Designing a minibinder for a fungal cohesin domain-containing protein

The target is a cohesin domain-containing protein from Mycosphaerellales, possibly shown as a single domain: MRNAAVITSALSLLAASASARIIAIAAPRTVAAGSTVVLQIIAEDDIQANQDVAISFGLESGKAIPNSLGQLLTSKFLGPDMSNIADNFTAHVEIPASMPKGKAALTAFLFSLDGAAYEPNTETFELITTVGKFTSSEYVRSG

The starting design is a helical minibinder of 67 residues: MTEEEKEELKKMYREKIRKFGIFLRILENLLPELSGEDREELEKIIKIAEKQFEKDVEKVMELEKND

This is the structural model for those sequences.
Amino acid sequence: MRNAAVITSALSLLAASASARIIAIAAPRTVAAGSTVVLQIIAEDDIQANQDVAISFGLESGKAIPNSLGQLLTSKFLGPDMSNIADNFTAHVEIPASMPKGKAALTAFLFSLDGAAYEPNTETFELITTVGKFTSSEYVRSG
Amino acid sequence: MTEEEKEELKKMYREKIRKFGIFLRILENLLPELSGEDREELEKIIKIAEKQFEKDVEKVMELEKND
Repeated sequence: MRNAAVITSALSLLAASASARIIAIAAPRTVAAGSTVVLQIIAEDDIQANQDVAISFGLESGKAIPNSLGQLLTSKFLGPDMSNIADNFTAHVEIPASMPKGKAALTAFLFSLDGAAYEPNTETFELITTVGKFTSSEYVRSG
Repeated sequence: MTEEEKEELKKMYREKIRKFGIFLRILENLLPELSGEDREELEKIIKIAEKQFEKDVEKVMELEKND
């Protein structure tokens, strides 16, 4: 175990100070049903009073459903290891083979703890992709 | 508070509760995939989120009770 007492205080501060704020997600403009695709999680440096915990991705044929992921694709823990990353990073998701072709809403829920009181907070990112025969190299960005 | 304002506030808390319920389920399902310090950290986070969820539920119940 690392020097937990000192490092817990410094690790909390280090994790907060090393954390990047997630500001957007990106996905291929077209995604192939039944394939694994790479999503981008776009971050920028921040002076941190909150801590990212997890991000979950869902897909819904047509338009996004308010306060819903649609079909859950995956969830990614953003613990202390992810708090050290100032650059964009990735998540791998499988597109359901049963996903209807056509426009689909990709939604991400970001769960974080805000402030010194560690108040739970949720932020939503949405983009429209197209489910088709192949996954494009071109990406689209939320927001 | 007007009835319209009260209904908007109830709607806001209900949406927050639904979203946090989904998130709690996701966090609990992630827990078996983690070990060591990551698992301990997530367990603490789940407890914090559960307390906030309970506060939000209590707020909605208070608003409905005063109808």

The target site spans strands bearing Val53, Leu72, Ser75, Phe77, Phe109, Phe111, Leu113, Tyr118 and Pro120, loops bearing Asn67 and Gly79, and a helical stretch with Pro80 and Asp81. All structures and binding changes here are computed, with nothing measured in the lab. Each trial mutates the best binder so far, called the parent, and is compared with it.

Trial 1. Does I22L+E41Y disrupt the binder's association with the target? Prediction: No, association is promoted. The starting design cannot be placed reliably on the target. Now Leu22, in the binder's first helix, rests against target Phe109, while Tyr41, in the second, lies against target Phe77, Gly79 and Pro80. An aromatic ring plausibly suits this largely nonpolar patch better than a carboxylate, but the mutations arrive together, so neither can take sole credit. Both are carried forward.

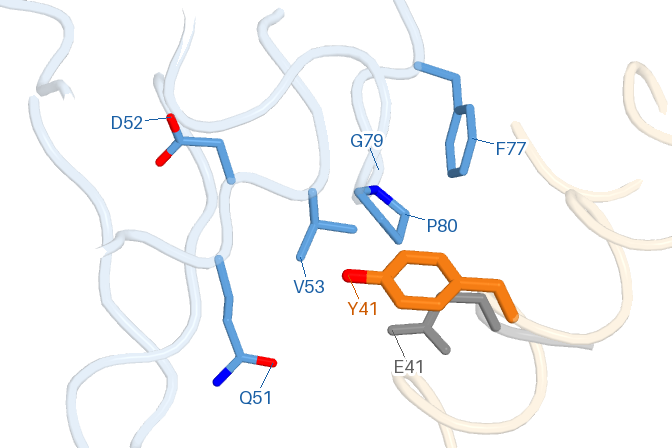
E41Y near target Phe77, Gly79 and Pro80, with the old side chain gray, the new one orange and target residues blue. Each close-up shows one of several predicted models, with close polar atoms joined by dashes; the text follows the consensus of the predictions, so the two can differ.

Trial 2. How should K19Y rank against the parent in binding the target? Prediction: Below it. Lys19, in the binder's first helix, only grazes target Thr122, whereas Tyr19 forms a hydrogen bond to target Thr124. The contacts do not explain the decline, and a new hydrogen bond evidently guarantees no gain. Lys19 stays.

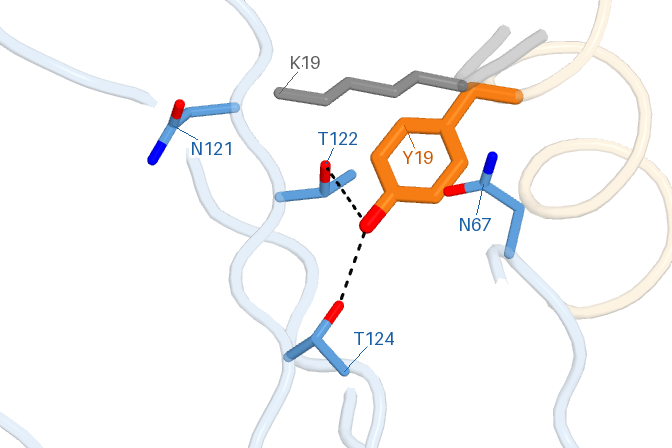
K19Y with target Asn67, Thr122 and Thr124.

Trial 3. Is R18Y+Y41L the better binder? Prediction: No, it is worse. In the binder's first helix, Tyr18 leans on target Asn67 just as Arg18 does. Leu41 keeps target Pro80 but gives up Phe77 and Gly79, while binder Phe20 picks up target Phe111. Reduced coverage at position 41 is a likely cause, although this trial cannot separate the mutations. Neither is kept.

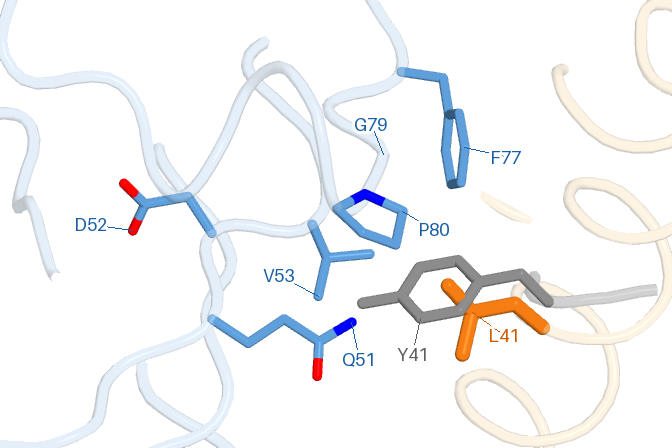
Y41L with target Phe77, Gly79 and Pro80.

Trial 4. In which direction does I45V push binding? Prediction: Upward. Ile45, in the binder's second helix, sits against target Val53 and Leu113. Val45 holds both and adds Phe111, which binder Phe20 also reaches. Valine is shorter by one carbon, so it may let the helix settle more snugly onto these hydrophobic strands. This variant becomes the parent.

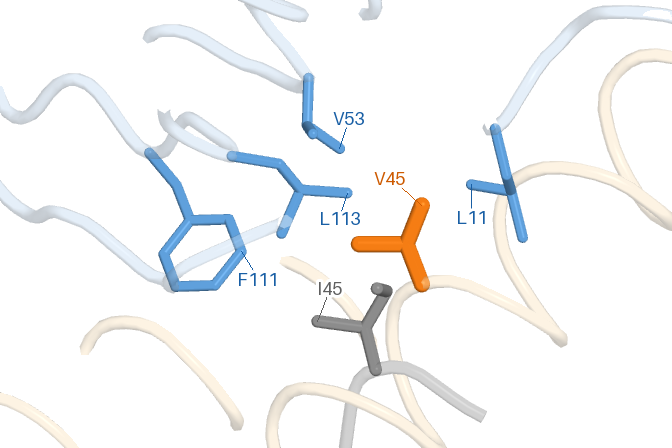
I45V with target Val53, Phe111 and Leu113.

Trial 5. Is there any binding penalty from L30F? Prediction: Yes, there is a penalty. Leu30, in the binder's first helix, touches target Ser75, and Phe30 extends this to Lys76 and Phe77. However, binder Ile26 leaves target Ser56, and binder Asp38 comes close to the similarly charged target Asp81. The bulky ring may gain its contacts at the expense of the surrounding fit. Leu30 is retained.

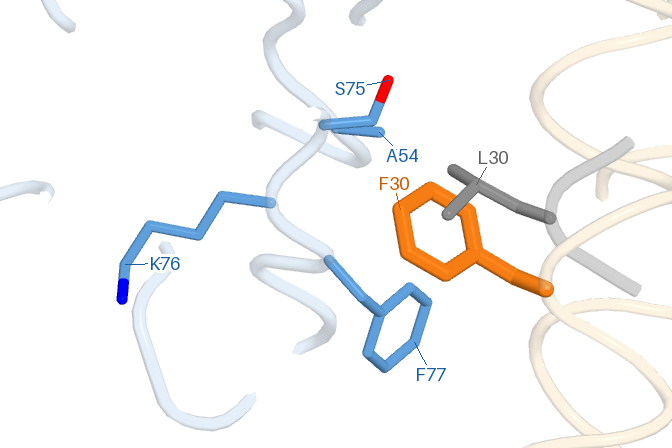
L30F with target Ser75, Lys76 and Phe77.

Trial 6. Does I26V+L30F disrupt association with the target? Prediction: Yes, association is weakened. Phe30 again spans target Ser75, Lys76 and Phe77. One turn away, binder Ile26 lies against target Ser56, but Val26 merely brushes Ser56 and Ser75. Binder Phe20 also loses target Phe111. Shrinking a neighbor does not rescue the phenylalanine, and the effect of I26V alone is unknown. Both are dropped.

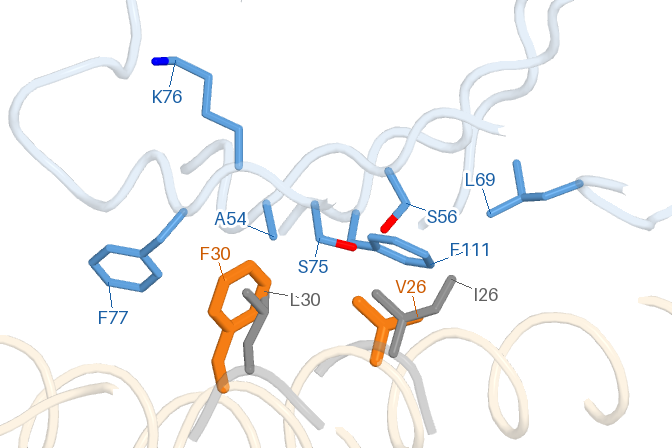
I26V+L30F with target Ser56, Ser75, Phe77 and Phe111.

Trial 7. Where should E37K rank relative to the parent in binding? Prediction: About level with it. Glu37, in the binder's second helix, has no lasting contact with the target, while Lys37 forms a salt bridge with target Asp81. An exposed ion pair competes with water, which may explain why it brings no clear benefit. Glu37 stays.

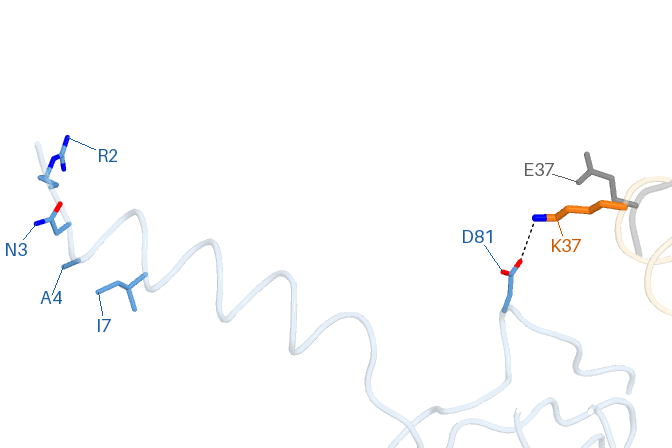
E37K with target Asp81, Asn3 and Ile7.

Trial 8. Does Y41M make a better binder? Prediction: No, a far worse one. In this parent, Tyr41 hydrogen-bonds to target Gln51 and lies against Gln51, Phe77, Gly79 and Pro80. Met41 loses the hydrogen bond and Phe77, and binder Val45 parts from target Leu113. Leu41 also misses Phe77 in trial 3, suggesting that this patch needs a broad, rigid ring that aliphatic chains cannot imitate. Tyr41 is retained.

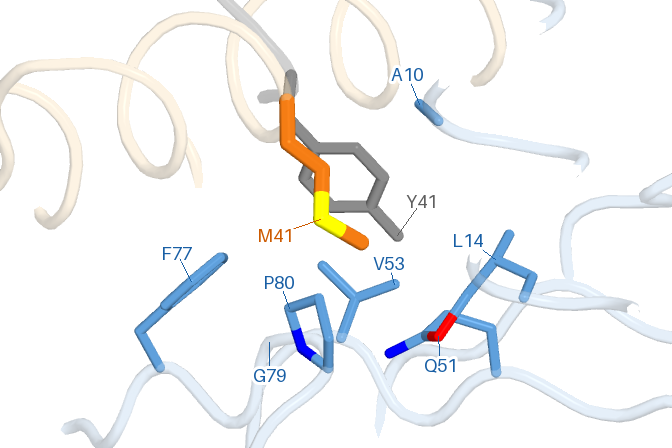
Y41M with target Gln51, Phe77, Gly79 and Pro80.

Trial 9. Which way does K19P+L30Q move binding? Prediction: Downward. In this parent, Lys19 hydrogen-bonds to target Thr124, whereas Pro19 only skims target Asn67. Gln30 meets target Ser75 as Leu30 does. Proline tends to distort a helix, and glutamine puts a polar amide in place of a hydrophobic side chain, so either or both could be responsible. Neither is carried forward.

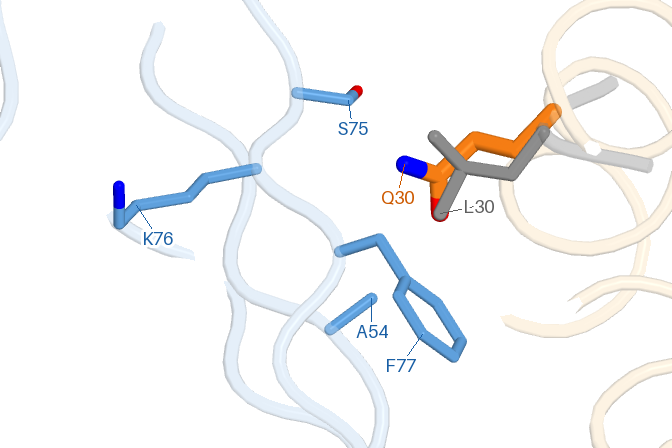
L30Q with target Ala54, Ser75 and Phe77.

Trial 10. Does A49V carry a binding penalty? Prediction: None; it is a bonus. Ala49, in the binder's second helix, touches target Phe111, while Val49 rests on Pro120. Contacts along the first helix change too: binder Ile26 gains target Leu72 and Phe111, and binder Leu27 gains Val53. Meanwhile, binder Lys19 loses its hydrogen bond to Thr124, Phe20 leaves Phe111 and Phe23 leaves Phe109. The extra bulk seems to reseat the binder more favorably on the hydrophobic strands. This variant becomes the parent.

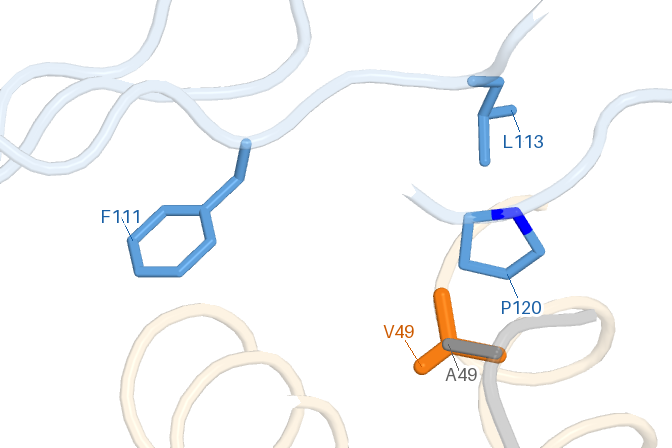
A49V with target Phe111, Leu113 and Pro120.

Trial 11. Does K19Q disrupt association with the target? Prediction: No, association is essentially unaffected. Lys19 now only grazes target Asn67 and Thr122, and Gln19 makes no persistent contact. The lysine's charge appears dispensable in this pose, though trial 2 shows that not every replacement is harmless. The parent is unchanged.

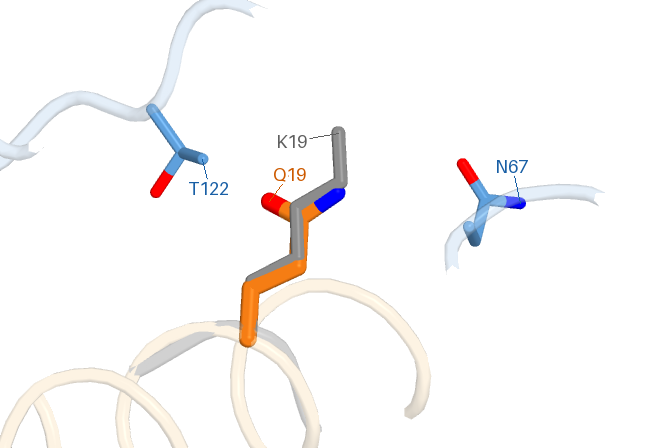
K19Q with target Asn67 and Thr122.

Trial 12. How should L30V rank against the parent in binding? Prediction: Below it. Leu30 now bridges target Ser75 and Phe77, but Val30 reaches only Phe77. The variant falls behind even though binder Tyr41 regains its hydrogen bond to target Gln51 and binder Asp38 moves away from target Asp81. With phenylalanine also unfavorable, position 30 seems to need leucine's intermediate size and shape. Leu30 stays.

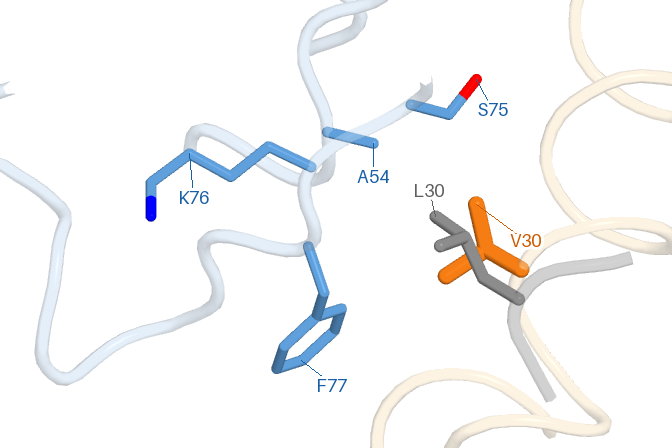
L30V with target Ser75, Lys76 and Phe77.

Trial 13. Is the K44Q variant the better binder? Prediction: No, it is comparable. Lys44, in the binder's second helix, has no consistent partner on the target. Gln44 touches Ile7, near the target's N-terminus, but this contact outside the main site apparently adds little. The mutation is not kept.

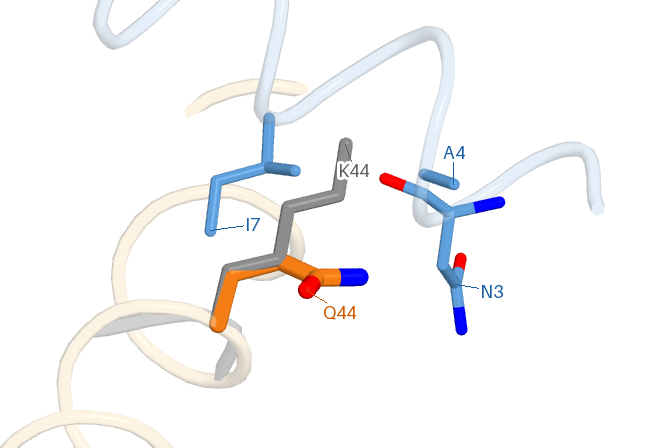
K44Q with target Asn3, Ala4 and Ile7, showing the old binder laid onto the new pose.

Trial 14. In which direction does E3K push binding? Prediction: Neither; it stays about where it is. Position 3 begins the binder's first helix, and neither glutamate nor lysine engages the target. The charge reversal is probably too remote to matter. Glu3 stays.

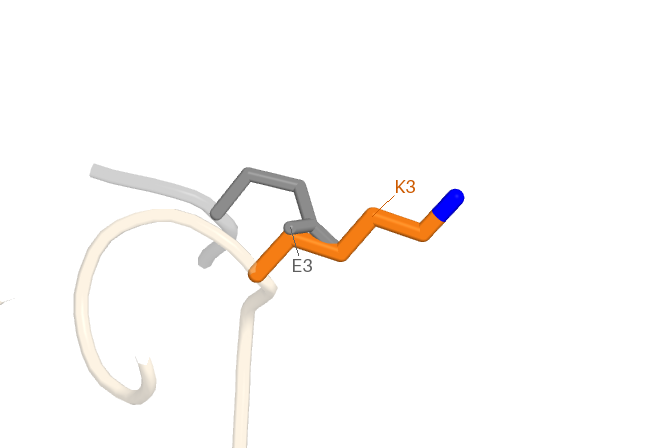
E3K, with no target residue close enough to draw.

Trial 15. Is there any binding penalty from K55R? Prediction: None, and no bonus either. The swap preserves a positive charge in the binder's second helix, and neither side chain holds a contact with the target. Arginine's additional hydrogen-bond donors seem to have no target partner here. Lys55 stays.

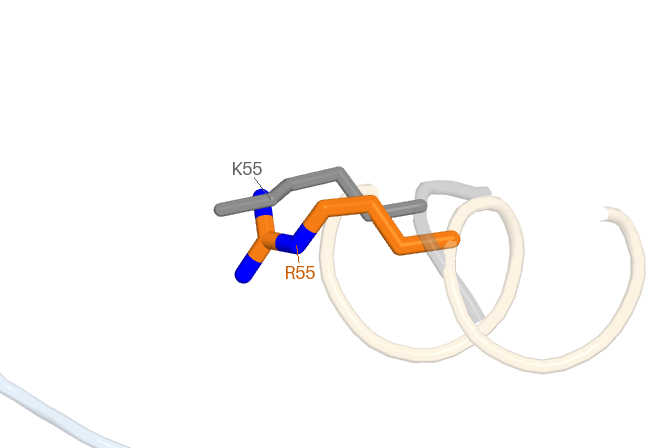
K55R, with no target residue near enough to appear.

Trial 16. Does K16R disrupt association with the target? Prediction: No, association is much the same. Neither residue at this position in the binder's first helix makes a lasting target contact. Binder Tyr41 regains its hydrogen bond to target Gln51 and binder Asp38 draws away from target Asp81, which suggests that these shifts alone count for little. The parent is unchanged.

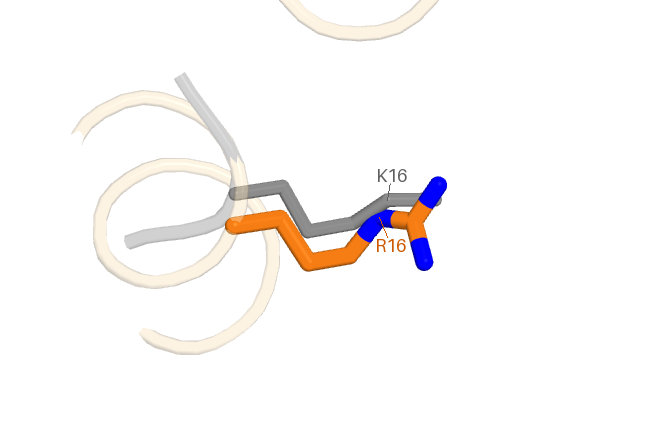
K16R, with no target residue within drawing range.

Trial 17. Where should P32D rank relative to the parent in binding? Prediction: About level with it. At the end of the binder's first helix, neither Pro32 nor Asp32 engages the target, which probably explains the tolerance. Binder Asp38 again moves away from target Asp81 without clear benefit. Pro32 stays.

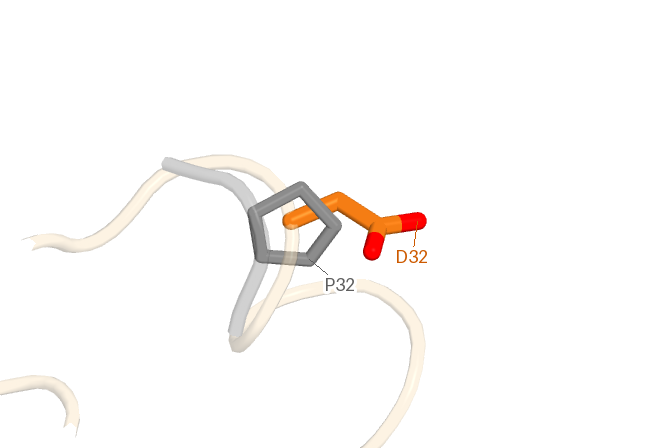
P32D, with no target residue close enough to show.

The best design overall comes from trial 10 and carries I22L+E41Y+I45V+A49V. It is predicted to bind far better than the starting design, with a confidently modelled interface: MTEEEKEELKKMYREKIRKFGLFLRILENLLPELSGEDREYLEKVIKIVEKQFEKDVEKVMELEKND

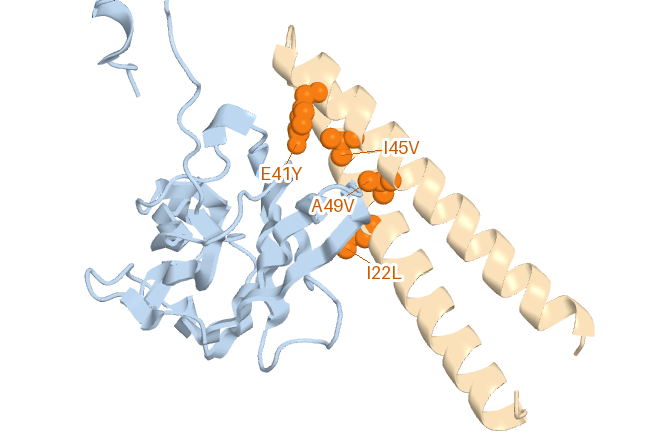
The whole final complex, with the target pale blue, the binder pale orange and side chains that differ from the start as orange spheres.

For this target, the predictions favor a largely hydrophobic face built from both binder helices. On the second helix, they favor tyrosine at position 41, covering target Phe77, Gly79 and Pro80, and compact valines at 45 and 49, meeting target Val53, Leu113 and Pro120. On the first, they favor leucine at 30, across target Ser75 and Phe77. Binder Leu22 lies on target Phe109, though its contribution is never isolated.

Other binder residues complete the modelled interface. Phe20, Phe23, Ile48 and Gln52 gather around target Pro120, while Leu34, Asp38 and Leu42 surround target Phe77. Ile26 meets target Leu72 and Phe111, Leu27 meets target Val53, and Arg18 hydrogen-bonds to the backbone of target Asn67.

The predictions argue against replacing the ring at 41 with an aliphatic chain, enlarging or shortening Leu30, or placing tyrosine at 19. Proline at 19 and glutamine at 30 are disfavored as a pair. Peripheral charge changes, even one that adds a salt bridge, offer little expected gain, and the computed improvements come with better-fitting hydrophobic and aromatic side chains.